Designing a Minibinder for a RelE/ParE Family Toxin

How can one small protein cover an exposed tryptophan, lie against a helix where glycines leave the backbone bare, and accommodate the charges on either side? That is the chemical problem posed by this site on a RelE/ParE family toxin from a type II toxin-antitoxin system of unclassified Elusimicrobiota. Every structure and binding effect described here is computed rather than measured.

Target sequence: MGLANTAYVPYTMGKDYRLVFYETAAGRIPVRDYLRSQSKTVRGVAGWLLTRLEEEGPDLERPAADHLGDGIYELRIIVAGDQHRILYFFADDTIVTTNAFLKKTRKVPIVEIAKARSARAAWHAGEAAP

Starting binder, 67 residues: EEEDYEDEEDRELEIIQKKMYKKIFKAKNLEEFIEILRANGFSDRKIKSLITINYYLFGDDFEELFR

Structure prediction before any mutation:
Amino acid sequence: MGLANTAYVPYTMGKDYRLVFYETAAGRIPVRDYLRSQSKTVRGVAGWLLTRLEEEGPDLERPAADHLGDGIYELRIIVAGDQHRILYFFADDTIVTTNAFLKKTRKVPIVEIAKARSARAAWHAGEAAP
Amino acid sequence: EEEDYEDEEDRELEIIQKKMYKKIFKAKNLEEFIEILRANGFSDRKIKSLITINYYLFGDDFEELFR
């Protein structure tokens, strides 16, 4: 009797995450727009890391990714000495990239983390109805 | 300070990313790109995802190949 419940365990092992690029109400996609303005090398590294993120989800860790606090994460791209970041968060099995920028200081600026939090709030508000 | 461990970790990360970029993105056409990705262990799903991201979303040089 106790084993009957194990026959219905849904399979989530090996499931890829759904990758989404946050789109503002005005129709802008900040991560896309940032990366389109960068070199082919930056875009290639970014694309490769995003496919890893899709597959690995929260298991993607340093040095490629890190948690910045409050459920905001960063992908770390370094090309020609320039340190690029793509910020993202998880919503169930969805990964939402929010903003990207060139990091000019040792720490991720508070303003960029605030942008990611604002995008998360807006994304959830826009997704509240079906 | 210029003596932070993070600087050394960052240099190592850059080397890895540059090496991977050169290995994967040196292809001259889509067929070669897919062959290189398969040789590097990419699944068909991951290959499709990478092409979708770089070609359709970022507007890379491969854009015309998927119209």
């Amino acid at each position: 009797m106790g084993l009957a419940n194990t026959a219905y365990v849904p399979y989530t092992m090996g499931k890829d995450y759904r990758l989404v690029f946050y789109e503002t109400a005005a129709g802008r996609i900040p991560v896309r727009d940032y990366l389109r303005s960068q070199s082919k090398t930056v875009r290639g590294v970014a694309g490769w890391l995003l496919t890893r993120l899709e597959e690995e989800g929260p298991d993607l860790e340093r040095p490629a990714a890190d948690h910045l606090g409050d459920g905001i994460y960063e992908l770390r791209i370094i090309v020609a000495g320039d340190q690029h970041r793509i910020l993202y968060f998880f919503a169930d099995d969805t990964i939402v990239t929010t903003n990207a920028f060139l990091k000019k200081t040792r720490k991720v600026p508070i303003v960029e983390i605030a942008k990611a939090r604002s995008a998360r709030a807006a994304w959830h508000a826009g997704e509240a109805a079906p | 300070e210029e003596e932070d461990y993070e600087d050394e970790e960052d240099r190592e990360l850059e080397i890895i990313q540059k090496k991977m970029y050169k290995k994967i993105f040196k292809a001259k056409n889509l067929e070669e790109f897919i062959e290189i990705l398969r040789a590097n262990g990419f699944s068909d799903r991951k290959i499709k995802s990478l092409i979708t991201i770089n070609y359709y979303l970022f507007g890379d040089d491969f854009e015309e190949l998927f119209r």

The binder's first and third helices flank the target helix bearing G44, G47 and W48. The first also reaches target R62, R76 and I78, while the third runs from target E54 and E55 toward target F21 and R36. Each variant introduces substitutions into the working design, the best binder up to that point, which is initially the starting sequence.

1. With E1M, E9G, I53A and Y56L, predicted binding goes down sharply. Glycine gives up the salt bridge from binder E9 to target R62, and alanine at 53 meets target G47 where isoleucine reached target L50. Binder L56 gains a backbone hydrogen bond to target R36, and position 1 stays unengaged. The whole binder also shifts, so the damage is hard to localize.

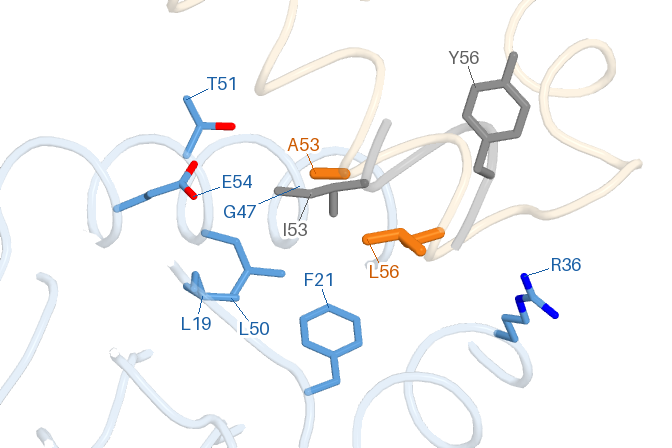
I53A and Y56L near target R36, G47 and L50, with old side chains in gray, new ones in orange and target residues in blue. In every panel, a dashed line is a polar contact in that particular model; only those that persist from model to model count as bonds in the text.

2. Carrying L13F and R45Q, the binder is predicted to bind like the working design, which is retained. Phenylalanine keeps target P63 but trades target R76 and I78 for L49 and A64. Glutamine loses the salt bridge to target D16, and binder Q17 loses its hydrogen bond to the target R76 backbone. The new packing may offset these losses.

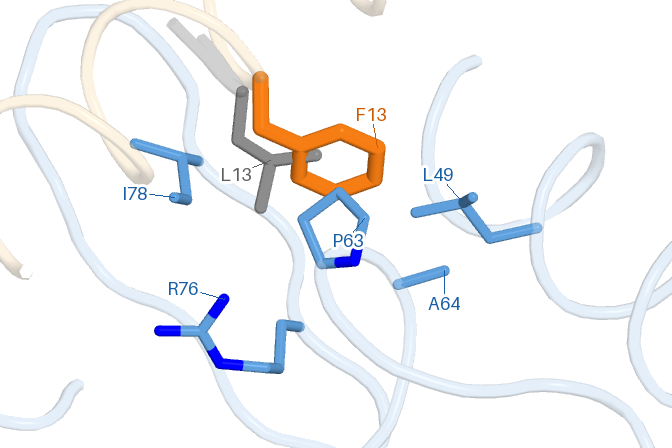
L13F among target L49, P63, A64, R76 and I78.

3. If F42V, R45K, K46A and L57F are tested together, they are expected to come out behind the working design. Positions 42, 45 and 57 keep their partners. Alanine at 46 loses packing on target T51 and a salt bridge to target E55, which takes a hydrogen bond from binder S43 instead. The contacts do not settle which substitution is responsible.

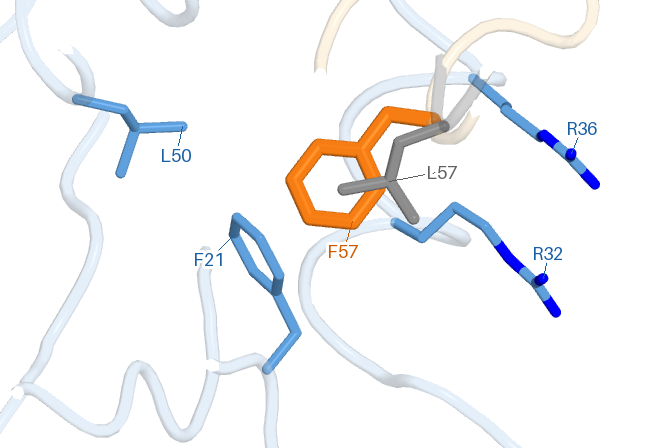
L57F beside target F21, R32 and R36.

4. For E9D, D10S, Y21Q and K46N, computed binding drops steeply. Binder D9 takes over the salt bridge to target R76 from position 10, and N46 no longer pairs charges with target E55. Glutamine at 21 touches only target T41, whereas tyrosine also covered target K40, G44 and V45. Binder E14 loses its hydrogen bonds to the target backbone as well, suggesting a poorly seated first helix.

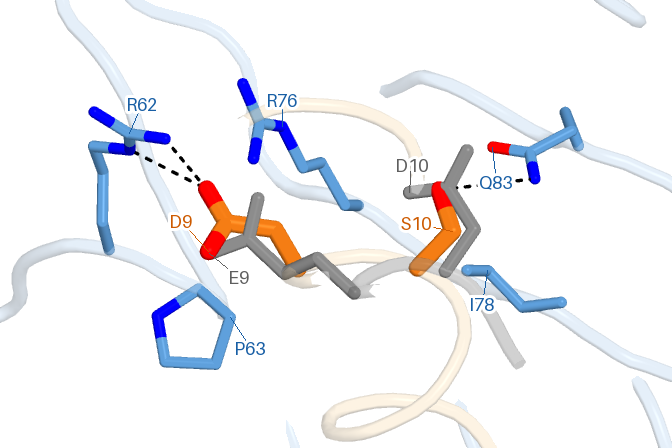
E9D and D10S facing target R62, R76, I78 and Q83.

5. Carrying Y21M, K46A, Y56I and L65I, the binder is predicted to bind better, and becomes the working design. Flexible, nonpolar methionine keeps target G44 and V45 while leaving target K40 and T41 for W48. Isoleucine at 56 rests against target F21 and R32 and makes a backbone hydrogen bond to target R36, which tyrosine only grazed. Binder A46 gives up the salt bridge to target E55, and binder I65 just brushes target K40. The new nonpolar packing plausibly drives the gain, though no substitution is isolated.

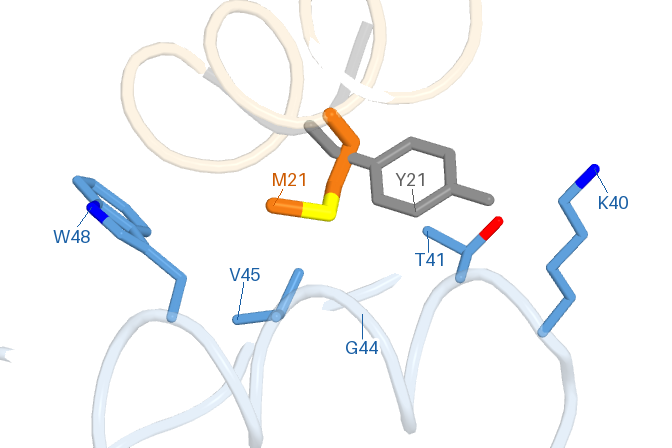
Y21M against target K40, T41, G44, V45 and W48.

6. A test of F25Y, A46L, L50I and E64F is expected to place them behind the working design. Tyrosine exchanges packing on target K40 and T41 for a hydrogen bond to the K40 backbone, while binder position 64 loses its own bond to that lysine. Binder L46 adds target T51, and binder I50 moves from target G47 to W48. Binder Q17 and M21 both lose that tryptophan, hinting at disturbed packing around its ring.

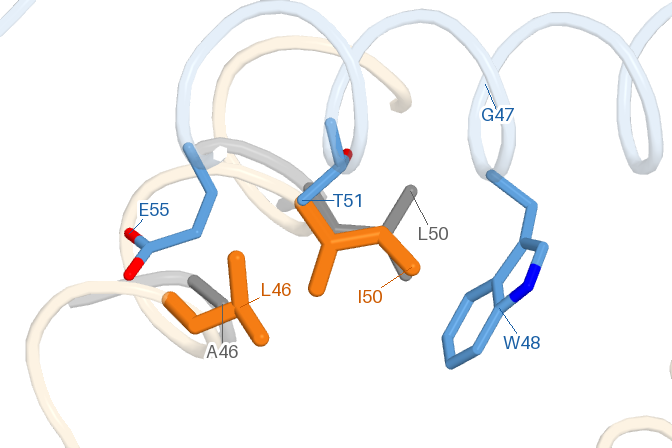
L50I and A46L alongside target G47, W48, T51 and E55.

7. With L13Y and I56Y, modelled binding goes down. Tyrosine at 13 keeps the leucine's partners, adds target L49 and A64, and hydrogen-bonds to the backbone of target R76 as binder Q17 loses its bond there. Tyrosine at 56 keeps the isoleucine's contacts. Broader contact brings no evident benefit, and either ring may fit awkwardly.

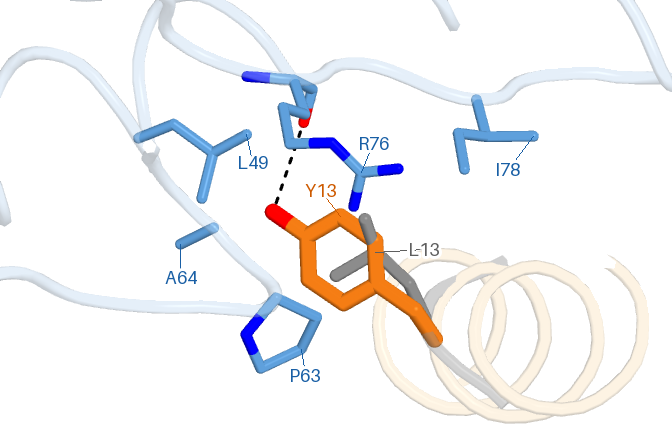
L13Y among target L49, P63, A64, R76 and I78.

8. Bearing E6D, D10A, E14Q and I16T, the binder is computed to bind about as well as the working design, which stays. Positions 6 and 10 lose salt bridges to target R106 and R76, respectively, and position 16 recedes from target W48. Binder E9 picks up target R76, perhaps compensating. Glutamine at 14 preserves the hydrogen bonds to the backbone of target A80 and G81, suggesting that this loop accepts a neutral polar partner.

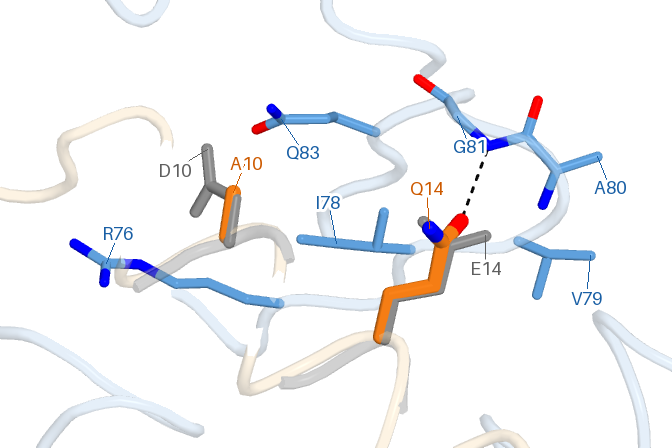
E14Q and D10A near target R76, I78, A80, G81 and Q83.

9. If E14M, M20Y, I53L and I65Y are tested, they are predicted to trail the working design. Methionine still lies against target I78 but cannot replace glutamate's hydrogen bonds to target A80 and G81. Binder Y20 stays on target W48 while binder Q17 and M21 lose it. Leucine at 53 adds target F21 and T51, and binder Y65 remains marginal. The losses apparently outweigh the added packing.

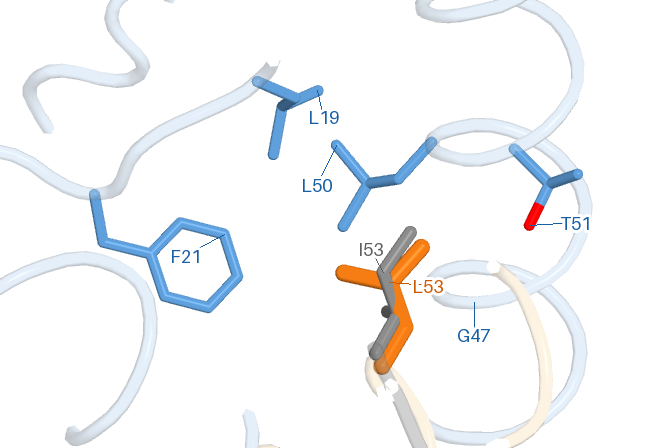
I53L beside target F21, L50 and T51.

10. For E14M and F42W, predicted binding falls. Tryptophan keeps target W48 and extends to target T51, but methionine again forfeits the hydrogen bonds to the target loop. Binder E64 also loses its backbone bond to target K40. Covering backbone polar groups without pairing them is generally costly, making E14M a likely contributor, although it is not tried alone.

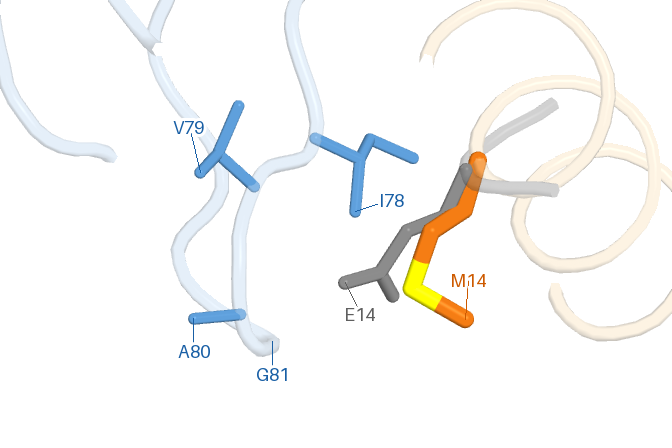
E14M next to target I78, V79, A80 and G81.

11. Carrying M21L, A46L, G59A and E64Q, the binder is predicted to bind far worse than the working design. Leucine at 21, branched and shorter than methionine, touches target T41 instead of W48. Binder L46 adds target T51, A59 remains peripheral, and Q64 loses the bond to target K40. Binder R45 also releases the backbone of target Y17. Poorer coverage of the tryptophan may matter, as may the loss of glycine's flexibility in the binder loop.

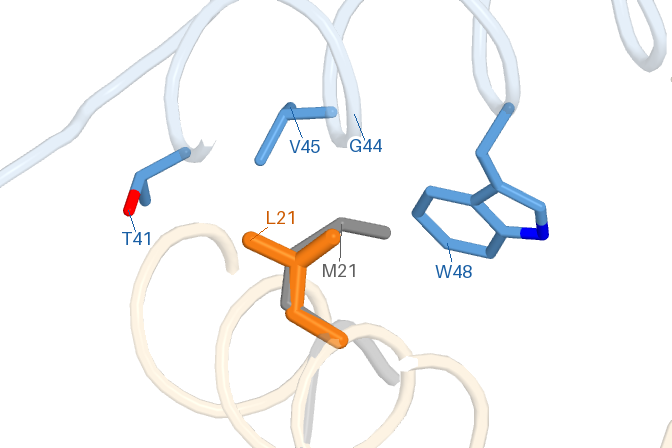
M21L against target T41, G44, V45 and W48.

12. Put to the test, E3K, F25M, L50Q and F58L are expected to finish far behind the working design. Charge reversal at 3 breaks the salt bridge to target R106. Binder M25 has no steady partner, and binder L58 keeps target R43 but loses target K40. Glutamine at 50 hydrogen-bonds to target T51 but leaves target G47, and binder M21 loses target W48. The polar gain seems a poor exchange for so much packing.

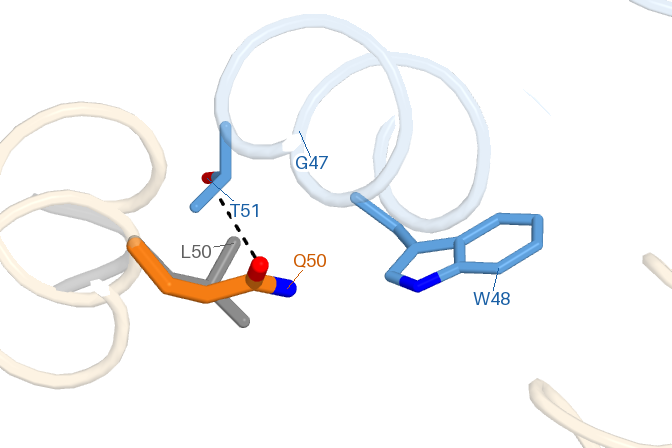
L50Q facing target G47, W48 and T51.

13. With M21Y, S49T, I56F and I65L, computed binding declines. The restored tyrosine returns to target K40 and T41 and gives up target W48, which binder I24 now touches. Binder T49 adds target T51, and binder L65 settles against target K40. Phenylalanine at 56 reaches target I29, but neighboring binder L57 loses target F21. The result fits a preference for methionine at 21, isoleucine at 56, or both.

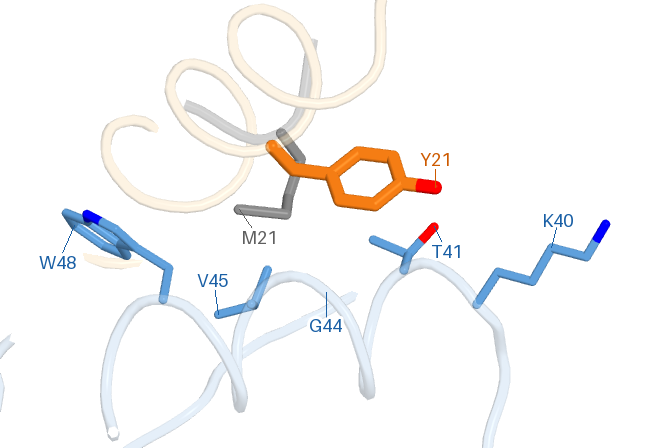
M21Y over target K40, T41, G44, V45 and W48.

14. Carrying R45K and S49T, the binder is expected to bind like the working design, and neither substitution is kept. Lysine loses arginine's hydrogen bond to the target Y17 backbone and its salt bridge to target E55. Threonine retains the hydrogen bond to target E54 and adds packing there and on target T51. Binder E64 loses its bond to target K40. These changes may be individually small or may cancel.

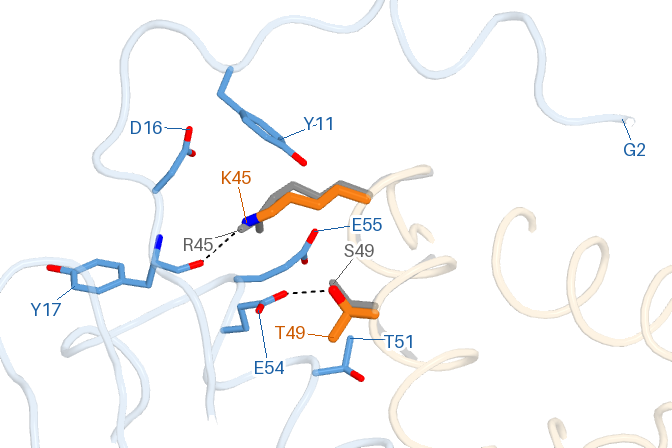
R45K and S49T near target D16, Y17, T51, E54 and E55.

15. If M20Q and N54L are tested, they are predicted to come out ahead, and both enter the working design. Glutamine lies against target W48 as methionine did. Asparagine at 54 only grazed target G47, whereas leucine lightly touches target R43, G44 and G47. Binder F25 moves from target T41 to G44, binder L57 gains target R43, and binder Q17 leaves target W48. Leucine may suit the glycine-rich surface because it sheds water more readily than an amide, but the two substitutions cannot be separated.

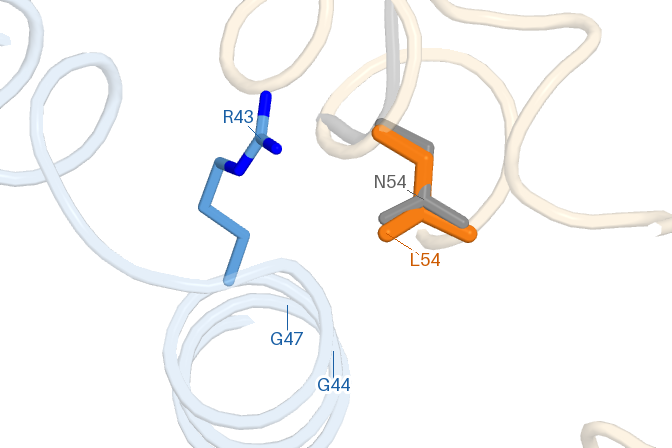
N54L opposite target R43, G44 and G47.

16. For L57N and E64G, modelled binding falls sharply. Leucine at 57 was nestled among target F21, L35, R43 and A46, and asparagine abandons them all, merely brushing target R36. Glycine at 64 loses the backbone bond to target K40. Since variant 14 tolerates losing that bond, the vacated nonpolar patch is the likelier cause.

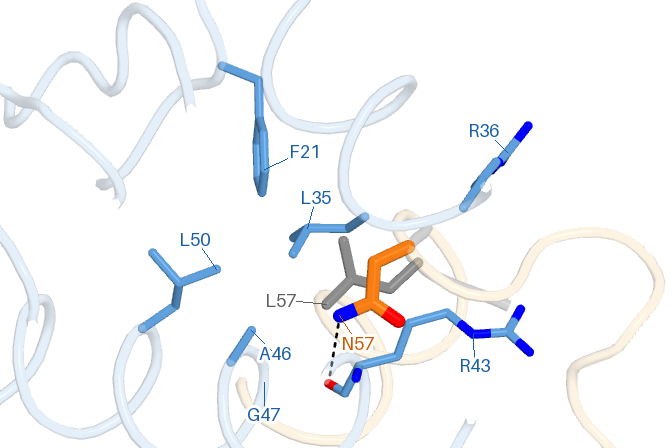
L57N amid target F21, L35, R36, R43 and A46.

17. Bearing E9L, E14M, L50V and I53V, the binder is computed to bind much worse than the working design. Its first helix loses the salt bridge to target R62 and the hydrogen bonds to target A80 and G81. Valine at 50 withdraws from target G47, which valine at 53 picks up. Binder Q20 gains a hydrogen bond to target W48 as binder M21 loses that ring. Missing polar anchors and shorter side chains probably both contribute.

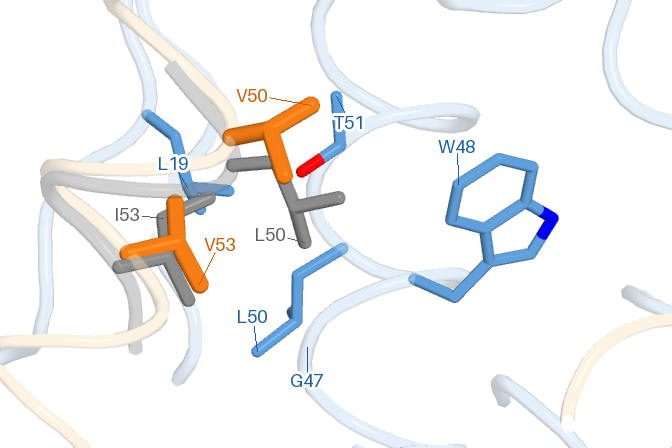
I53V and L50V beside target G47, W48, L50 and T51.

18. A test of E3S and S49T is expected to leave them level with the working design, which is unchanged. Serine loses the salt bridge to target R106. Threonine again keeps its hydrogen bond to target E54 and adds packing there and on target T51, while binder R45 pairs with target E54. The salt bridge near the binder's terminus appears dispensable, at least in this combination.

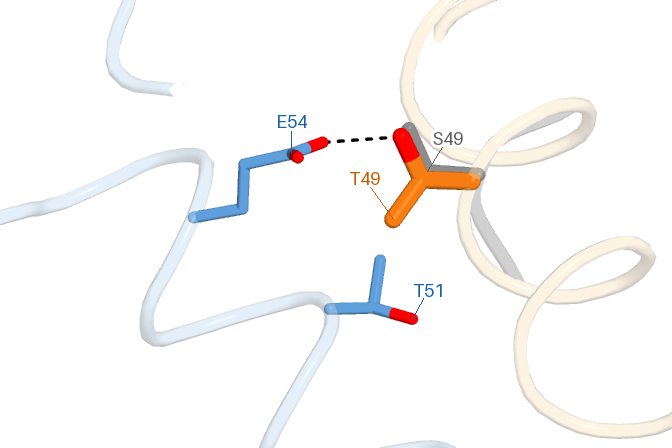
S49T next to target T51 and E54.

The best design overall is variant 15, which is predicted to bind better than the start and carries M20Q, Y21M, K46A, N54L, Y56I and L65I.

Final sequence: EEEDYEDEEDRELEIIQKKQMKKIFKAKNLEEFIEILRANGFSDRAIKSLITILYILFGDDFEEIFR

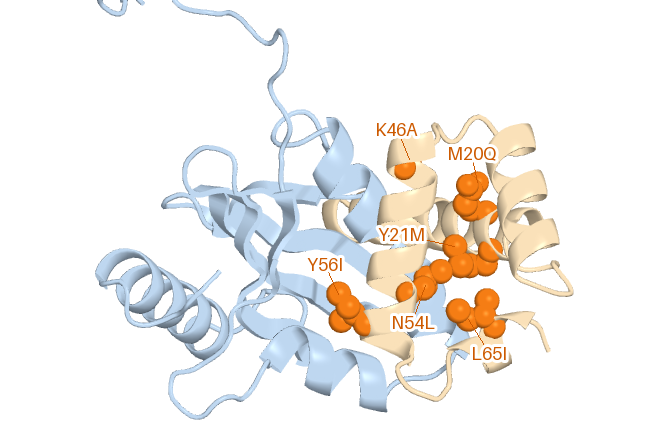
The whole final complex, with the target in pale blue, the binder in pale orange and the side chains that differ from the start as orange spheres.

The predictions favor a closely fitted nonpolar center, though every preference is inferred from substitutions made in groups. Binder M21 spans target G44, V45 and W48, with binder Q20 and F42 also against the tryptophan. Leucines at binder positions 50 and 54 face target G47, and binder I53 meets target L50. Binder I56 and L57 cover the patch around target F21, and binder F58 lies along target K40 and R43.

Around that center, the predictions favor specific polar partners: an acid at binder position 9 for target R62, glutamate or glutamine at 14 for the backbone of target A80 and G81, and serine or threonine at 49 for target E54. Binder Q17, never substituted, pairs with the backbone of target R76 and I78. Charges at binder positions 3, 10, 45 and 46 can be given up in some combinations. The changes to avoid are those seen in variants predicted to bind less well: removing the polar groups at 9 or 14, placing polar residues at 50 or 57, drawing position 21 away from target W48, and replacing binder I56 with an aromatic ring.